# A helical minibinder for a betaproteobacterial methyltransferase-domain protein

An arginine on a surface helix marked the binding site on the target, a methyltransferase type 11 domain-containing protein from Betaproteobacteria. All structures and outcomes described here were computed predictions of the interface, not measurements.

Target sequence: MSETREVPRATCELEQWVLTEIGKRRRSGEAVSAMLAGVGAEVQAQRMADAGARVLLLSDQPAAGRADIDCLPFATVGDGPLPHEPFDLILSQRTLCGMRYDEAKRRLRGLLQRLKIGGKLFISLYGIHSELGDHYADGSKLVSDRFAPVTPALAERYGLAGPVCLYSERNLFSLLMEAGGAVIKTSTSALGHVRGIAARI

Starting binder, 75 residues: SEREKIEELLEELQELLKKADDPELRRLIQMVIDRFKEALKNSDESRFKELYEQLKNNLEFFKKEYKEEKKKKKS

Structure prediction before any mutation:
């Protein structure tokens, strides 16, 4: 296990953008309600609470026992109301890659509807131009048709149990627009993964 | 005014739409134009600075995508 120098969650710009946004709103005297799920969410929830947010963490792992963090299993999220919604901010870290594009769009539309008007969604997805895209069978297909396993070695390393949809930055822009969000920003990381911010308007 | 700045960016997007050949890129540019025209129509002026910054970022993204399209055609 390469536990040492591989900083699994240390340099995520998307997470820092969320913390910066919380700080900005708190300095303006605003209360901040946030929801998050996905890779590294347990540690990030603590950072967001330290920055002053009231946090709903969607995770199957035990919560840290903080009054400012609620935790629900991800599978319990349905169409019903969630604690502290509507939210100012939502962070989704790679939660939508294990489904087809059209399903990701439906799920993303639901997340946007849980935001306040002017609330922001922060999202990351596995990238078609990352190492996961090497020998990816659906790499030449339109994003709406992509749903294939990555190579077995990479599936094991990333903990991927089945097929995934991999995204370009343009694919993410399309996804956010089609889900009804106003795209604030998209970018591609140095490793080829994609992330973005959208507002509910 | 910030309304005028937003309208100038929309004009730049419309010019870029005329140049773009990729149907998907054209579709995305058109969606942004339509959405920001609606937002400009329905929004309080207090939101115009935010809309300007969002639209500016979208324009820069599309300029980058357009340049990549042109490079692929030359190869």
């Amino acid at each position: 296990m390469s536990e040492t120098r591989e900083v699994p969650r240390a340099t995520c710009e998307l997470e820092q953008w969320v913390l910066t946004e919380i700080g900005k709103r708190r300095r303006s005297g605003e209360a901040v309600s946030a929801m998050l799920a996905g890779v590294g969410a347990e540690v990030q929830a603590q950072r967001m609470a330290d920055a002053g947010a009231r946090v709903l963490l969607l995770s199957d792992q035990p919560a840290a026992g903080r009054a400012d963090i609620d935790c629900l299993p991800f599978a319990t999220v349905g169409d019903g109301p969630l604690p502290h919604e509507p939210f100012d901010l939502i962070l989704s870290q790679r939660t939508l890659c294990g489904m087809r594009y059209d399903e990701a769009k439906r799920r993303l539309r639901g997340l946007l509807q849980r935001l306040k008007i002017g609330g922001k969604l922060f999202i990351s997805l596995y990238g078609i131009h990352s190492e996961l895209g090497d020998h990816y069978a659906d790499g030449s297909k339109l994003v709406s048709d992509r749903f294939a396993p990555v190579t077995p070695a990479l599936a094991e390393r990333y903990g991927l149990a089945g097929p995934v949809c991999l995204y370009s930055e343009r694919n993410l822009f399309s996804l956010l627009m089609e889900a009804g969000g106003a795209v604030i920003k998209t970018s591609t990381s140095a490793l080829g993964h994609v992330r973005g911010i959208a507002a509910r308007i | 005014s910030e309304r005028e700045k937003i309208e100038e960016l929309l004009e730049e997007l419309q010019e870029l739409l005329k140049k773009a050949d990729d149907p998907e890129l054209r579709r995305l540019i058109q969606m942004v134009i339509d959405r920001f025209k609606e937002a400009l129509k329905n929004s309080d002026e207090s939101r115009f600075k935010e809309l300007y910054e969002q639209l500016k970022n979208n324009l820069e993204f599309f300029k980058k995508e357009y340049k990549e399209e042109k490079k692929k055609k030359k190869s």

That residue, Arg170, shared its helix with Glu169, Phe173, Ser174, Met177 and Glu178. A loop at Gly180 and Gly181 led into a strand running from Ala182 to Thr186, with the terminal Ile201 nearby. The binder met this surface mainly with helices 2 and 3. Each step altered the incumbent, the best design up to that point.

## The target helix and its charged residues

Predicted binding after changing the binder's Arg35 to Leu, Phe61 to Tyr and Glu65 to Pro was greatly reduced. On helix 2, Leu35 still touched the target's Met177 but could not make the arginine's hydrogen bonds to the backbone of Met177 and Gly181. On helix 3, Tyr61 left the target's Glu169 and Arg170 to hydrogen-bond with Thr186. Pro65 gave up a salt bridge to Arg170 and may also have distorted its helix.

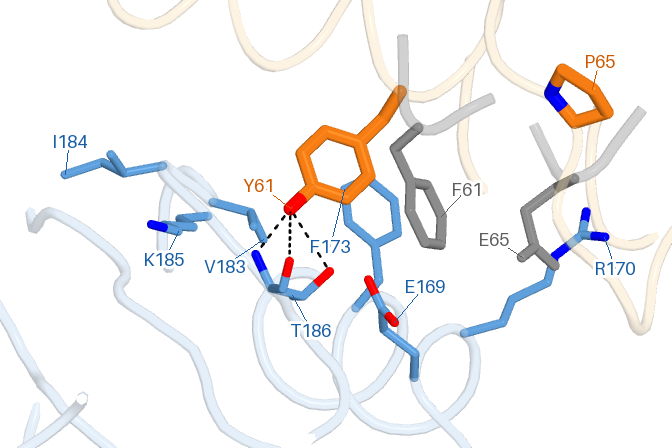
Phe61 to Tyr and Glu65 to Pro near Arg170, Phe173 and Thr186, with old side chains gray, new ones orange and target residues blue. Throughout, dashed lines are the polar contacts of just the one model drawn; the text goes by what most predictions agree on, which may be fewer bonds.

With Arg35 to Asn, Asn58 to Asp and Lys64 to Tyr in place, the binder was expected to bind far worse, and no reliable complex emerged. On helix 3, Asn58 had hydrogen-bonded to the backbone of the target's Val183, and Lys64 had paired with Glu169. Aspartate lacks the amide donor and tyrosine the charge, while asparagine at 35 has less reach than arginine, so any of these could have mattered.

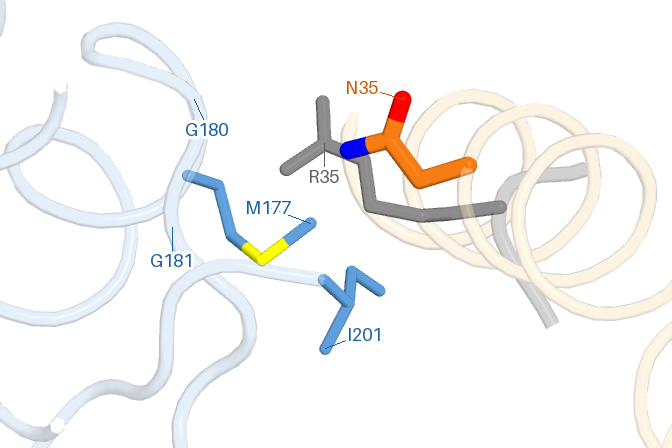
Arg35 to Asn, with the target's Met177, Gly181 and Ile201.

The next step changed Asp22 to Val, Glu24 to Arg and Lys64 to Glu. Predicted affinity worsened sharply. Asp22, in a loop, and Glu24, on helix 2, had both formed salt bridges with the target's Arg170. Val22 made no lasting contact, Arg24 hydrogen-bonded to Ser174 instead, and Glu64 no longer paired with Glu169. The charges probably no longer complemented the target helix.

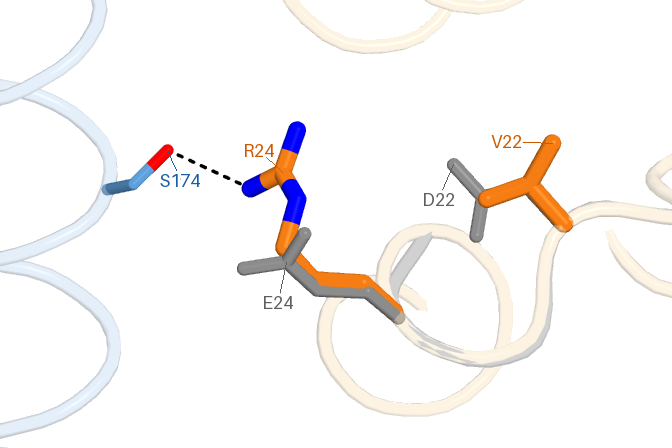
Glu24 to Arg and Asp22 to Val with the target's Ser174, the old binder overlaid on the new pose.

## The glycine loop and Ile201

The binder bearing Asp22 to Glu and Arg35 to Phe was predicted to hold the target better than the incumbent, and replaced it. Glu22 preserved the salt bridge to Arg170. Phe35 gave up the arginine's hydrogen bonds but lay against the target's Met177, Gly180, Gly181, Ala182 and Ile201. Glycines leave backbone exposed for a flat ring to cover, which may explain the gain, although neither change was tested alone.

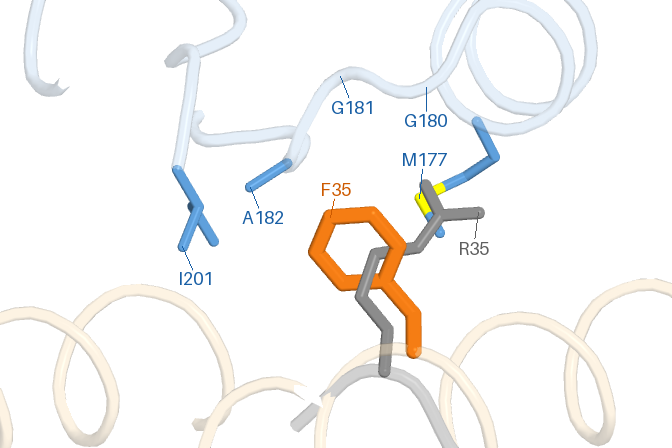
Arg35 to Phe, with the target's Met177, Gly180, Gly181, Ala182 and Ile201.

Changing Phe36 to Tyr, Lys37 to Glu and Ser43 to Lys improved predicted binding, and all three were carried forward. None of the old residues had made steady contact. On helix 2, Tyr36 only grazed the target's Ala182, and Glu37 stayed clear. In the following loop, the longer Lys43 rested on Ile201 and hydrogen-bonded to its backbone, while the binder's Leu51 also met Ile201. This extension of the interface was a plausible source of the improvement.

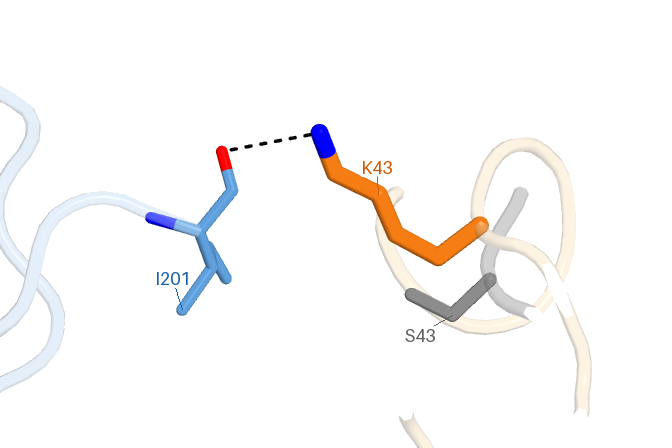
Ser43 to Lys, with the target's Ile201.

A variant with Met31 to Arg, Phe35 to Glu and Arg47 to Lys bound more weakly than the incumbent in the model. On helix 2, Arg31 added a hydrogen bond to the backbone of the target's Met177 but left Glu178. Glu35 merely brushed the patch the ring had covered, probably because a carboxylate suits that nonpolar surface poorly. Lys47, on helix 3, lost the arginine's faint contacts, and Lys43 lost its hydrogen bond.

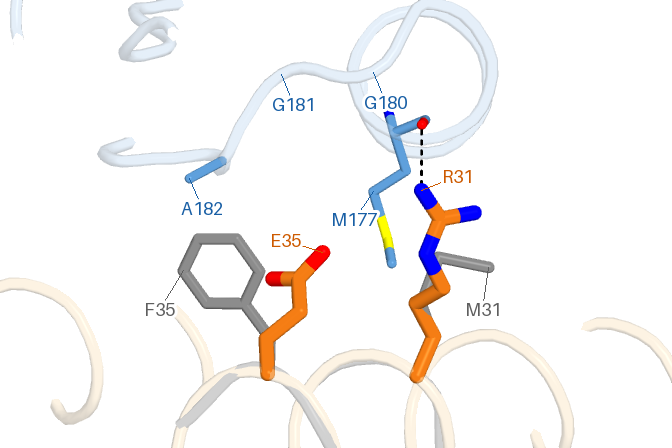
Phe35 to Glu and Met31 to Arg near the target's Met177 and Gly181, the old binder overlaid on the new pose.

## The Phe173 face and its margins

Modelled binding after changing Glu22 to Lys, Leu28 to Phe and Phe61 to Gly fell steeply, and the binder could not be placed with confidence. Leu28, on helix 2, and Phe61 had both rested on the target's Phe173. Glycine removed a ring that had also covered Glu169 and Arg170, Phe28 added bulk, and Lys22 reversed a charge that had paired with Arg170.

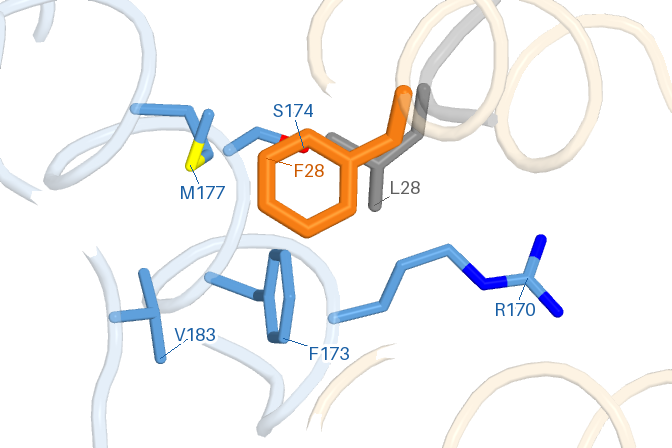
Leu28 to Phe near the target's Phe173, Ser174 and Met177, the variant overlaid on the earlier pose.

With Arg47 to Trp and Phe61 to Glu in place, the binder was predicted to bind much less well. It adopted a different pose, in which Trp47 took over the target's Glu169, Arg170 and Phe173, and Glu61 ended up against Ile201. The exchange suggested that this patch attracts an aromatic ring, even at the cost of the original arrangement.

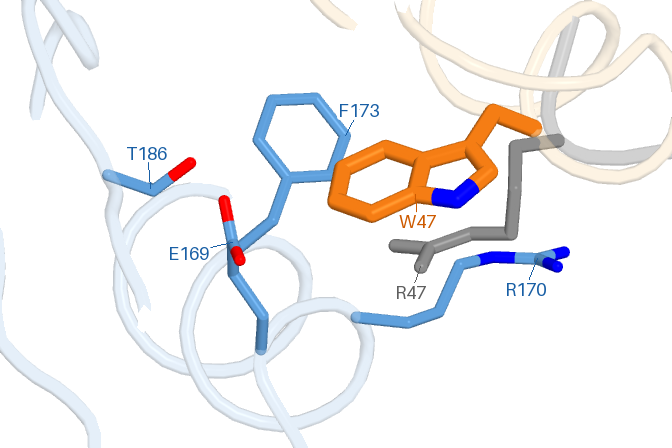
Arg47 to Trp near the target's Glu169, Arg170 and Phe173, the old binder overlaid on the new pose.

Another step changed Glu22 to Arg, Tyr36 to Arg and Glu65 to Leu. Computed affinity dropped markedly, and no dependable pose was found. Tyr36 had scarcely touched the target, whereas both glutamates had formed salt bridges with Arg170. Removing them while adding positive charge was the likelier cause.

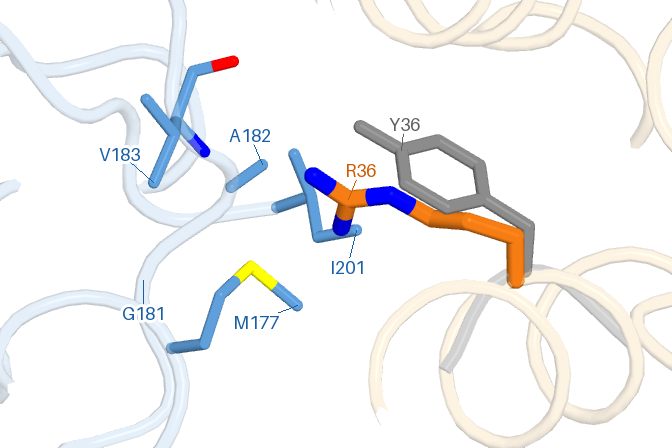
Tyr36 to Arg near the target's Gly181 and Ala182, the variant overlaid on the earlier pose.

## The strand and the neighboring helix

The binder bearing Glu24 to Asp, Arg47 to Met and Gln54 to Ile was expected to bind better than the incumbent, and took its place. Asp24 kept the salt bridge to the target's Arg170. On helix 3, glancing contacts by polar residues gave way to Met47 packing against Ile201 and Ile54 against Ile184. The better nonpolar match apparently outweighed losing Asn57's hydrogen bond to the Ile184 backbone and Lys64's salt bridge to Glu169.

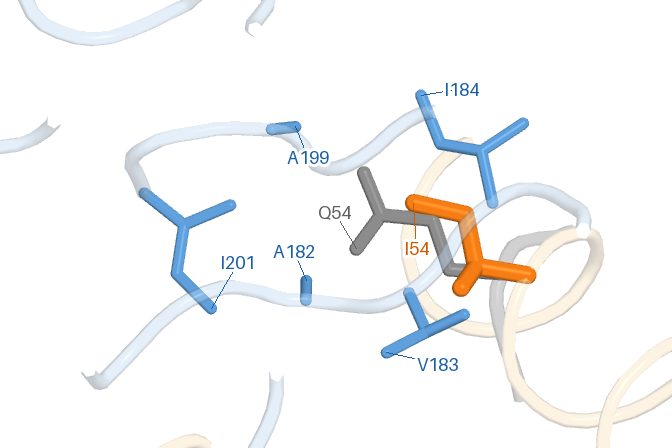
Gln54 to Ile, with the target's Ala182, Val183 and Ile184.

Changing Leu28 to Trp and Phe61 to Tyr severely weakened predicted binding. Trp28 stayed on the target's Phe173 but traded Ser174 for Arg170, which lost its salt bridge with the binder's Asp24. Tyr61 retained only Phe173, again leaving Glu169 and Arg170. The larger side chains may have crowded this part of the interface.

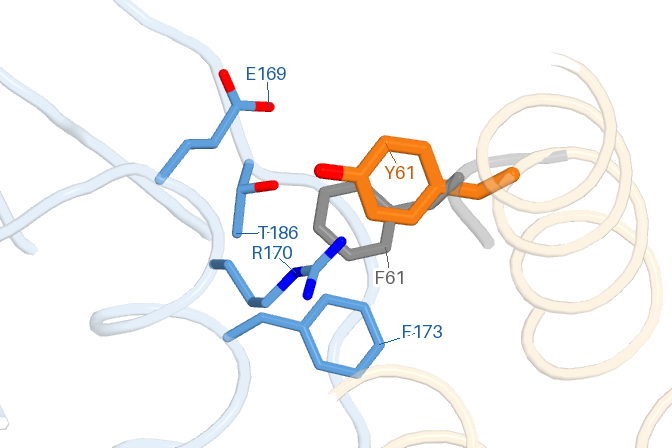
Phe61 to Tyr, with the target's Glu169, Arg170, Phe173 and Thr186.

A variant with Lys43 to Arg, Ile54 to Met and Asn58 to Arg was modelled as binding far more weakly than the incumbent. Arg43 kept the hydrogen bond to the target's Ile201 but not the packing, and Met54 touched Ala182 as well as Ile184. Arg58 exchanged the hydrogen bond to the Val183 backbone for one to Thr186. The binder's Phe35 lost Gly181 and Leu51 lost Ile201, suggesting that the longer side chains unseated their neighbors.

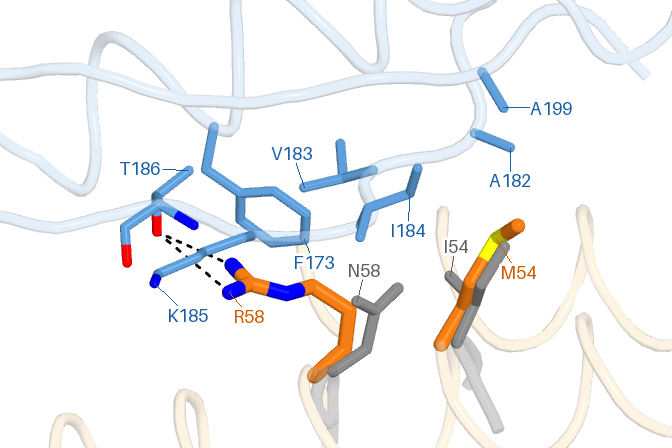
Asn58 to Arg and Ile54 to Met, with the target's Phe173, Val183, Ile184 and Thr186.

Predicted binding after changing Glu22 to Lys, Asn58 to Asp and Phe62 to Tyr was much reduced. Tyr62, on helix 3, touched the target's Phe173 as its predecessor had. Asp58 also stayed on Phe173 but lost the hydrogen bond to Val183, and Lys22 lost the salt bridge to Arg170. These missing polar contacts offered the simplest explanation.

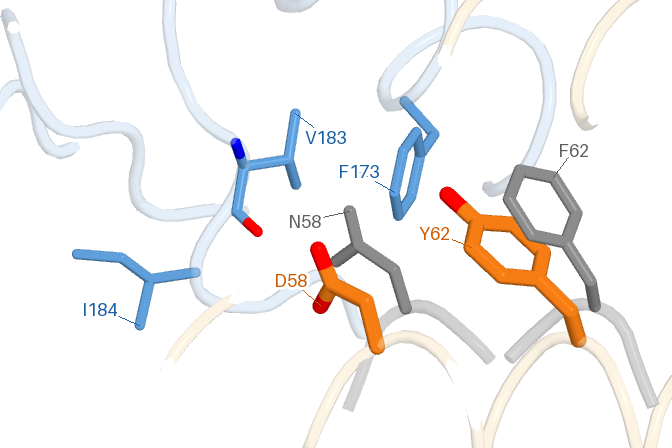
Asn58 to Asp and Phe62 to Tyr, with the target's Phe173, Val183 and Ile184.

## Contacts along helix 2

With Asp24 to Asn and Leu28 to Phe in place, the binder was expected to bind far worse. The neutral Asn24 only skimmed the target's Arg170, forming no salt bridge. Phe28 met Phe173 and Ser174 just as leucine had, but the binder's Leu25 left Arg170 and Phe61 left Glu169. Lost charge and added bulk could both have contributed.

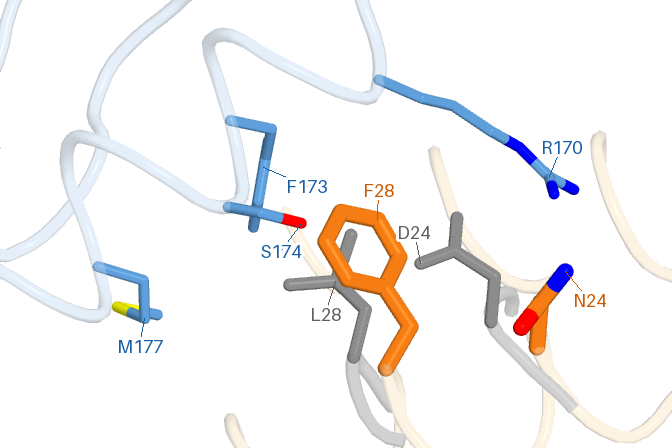
Leu28 to Phe and Asp24 to Asn, with the target's Arg170, Phe173 and Ser174.

A further step changed Leu25 to Gln, Leu28 to Tyr and Lys43 to Phe. Predicted affinity worsened greatly, and the pose was uncertain. Leu25, on helix 2, had packed against the target's Arg170, a role less suited to polar glutamine. Tyr28 again put a ring in leucine's place, and the Phe43 side chain could not hydrogen-bond to Ile201.

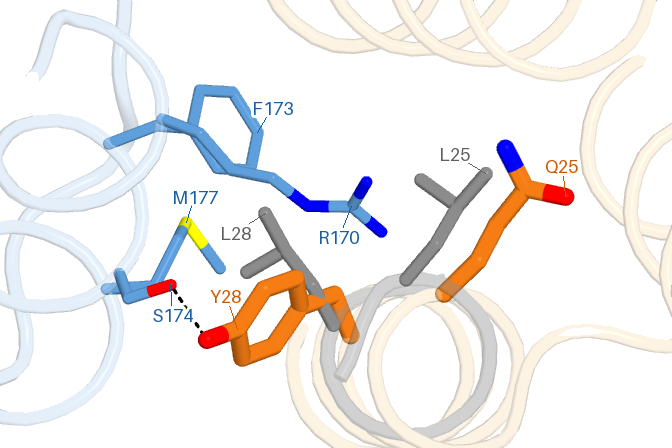
Leu28 to Tyr and Leu25 to Gln near the target's Arg170, Phe173 and Ser174, the variant overlaid on the earlier pose.

The binder bearing Phe35 to Tyr, Lys43 to Arg and Ile54 to Ala was predicted to bind about as well as the incumbent, which was retained. Tyr35 covered the same patch and added hydrogen bonds to the backbone of the target's Gly180 and Ala182. Arg43 packed against Ile201 without a hydrogen bond, and the smaller Ala54 still reached Ile184. The binder's Asn57 regained its bond to Ile184, and Glu50 paired with the target's Lys120. Gains and losses may have cancelled.

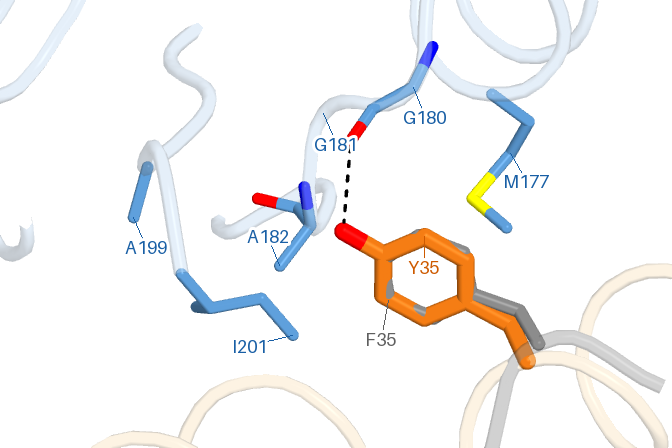
Phe35 to Tyr, with the target's Met177, Gly180, Gly181, Ala182 and Ile201.

## The assembled interface

The best design carried Glu22, Asp24, Phe35, Tyr36, Glu37, Lys43, Met47 and Ile54. It was predicted to bind far better than the starting binder, with a confidently modelled interface.

Final sequence: SEREKIEELLEELQELLKKADEPDLRRLIQMVIDFYEEALKNKDESMFKELYEILKNNLEFFKKEYKEEKKKKKS

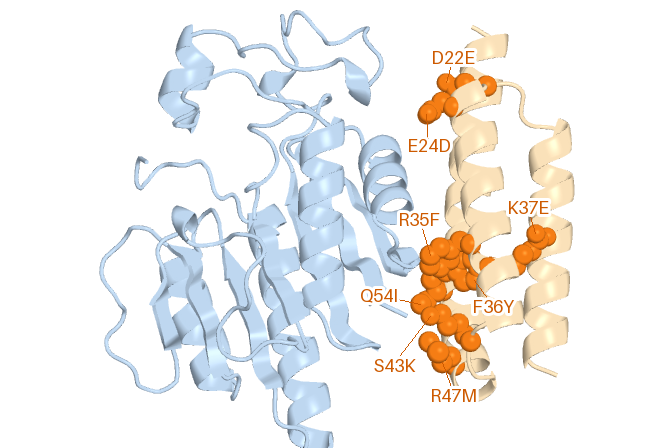
The final complex, with the target pale blue, the binder pale orange and side chains that differ from the start shown as orange spheres.

Because changes always came in groups, preferences at single positions remained inferences. The predictions favored acidic binder residues at 22, 24 and 65 around the target's Arg170, with Leu25 packed alongside. Over Phe173 and Met177, they favored a nonpolar surface of Leu28, Met31, Val32, Phe61 and Phe62, with Asn58 hydrogen-bonding to the Val183 backbone. At the glycine loop they favored an aromatic ring at 35, with tyrosine apparently tolerated as well as phenylalanine. Ile201 was well served by Lys43, Met47 and Leu51, and Ile184 by a nonpolar residue at 54, either isoleucine or apparently alanine.

The predictions argued against neutralizing or reversing the acids around Arg170, placing an aromatic at 28 or a carboxylate at 35, and replacing Asn58 with a charged residue. They also disfavored every replacement tried for Phe61, even tyrosine.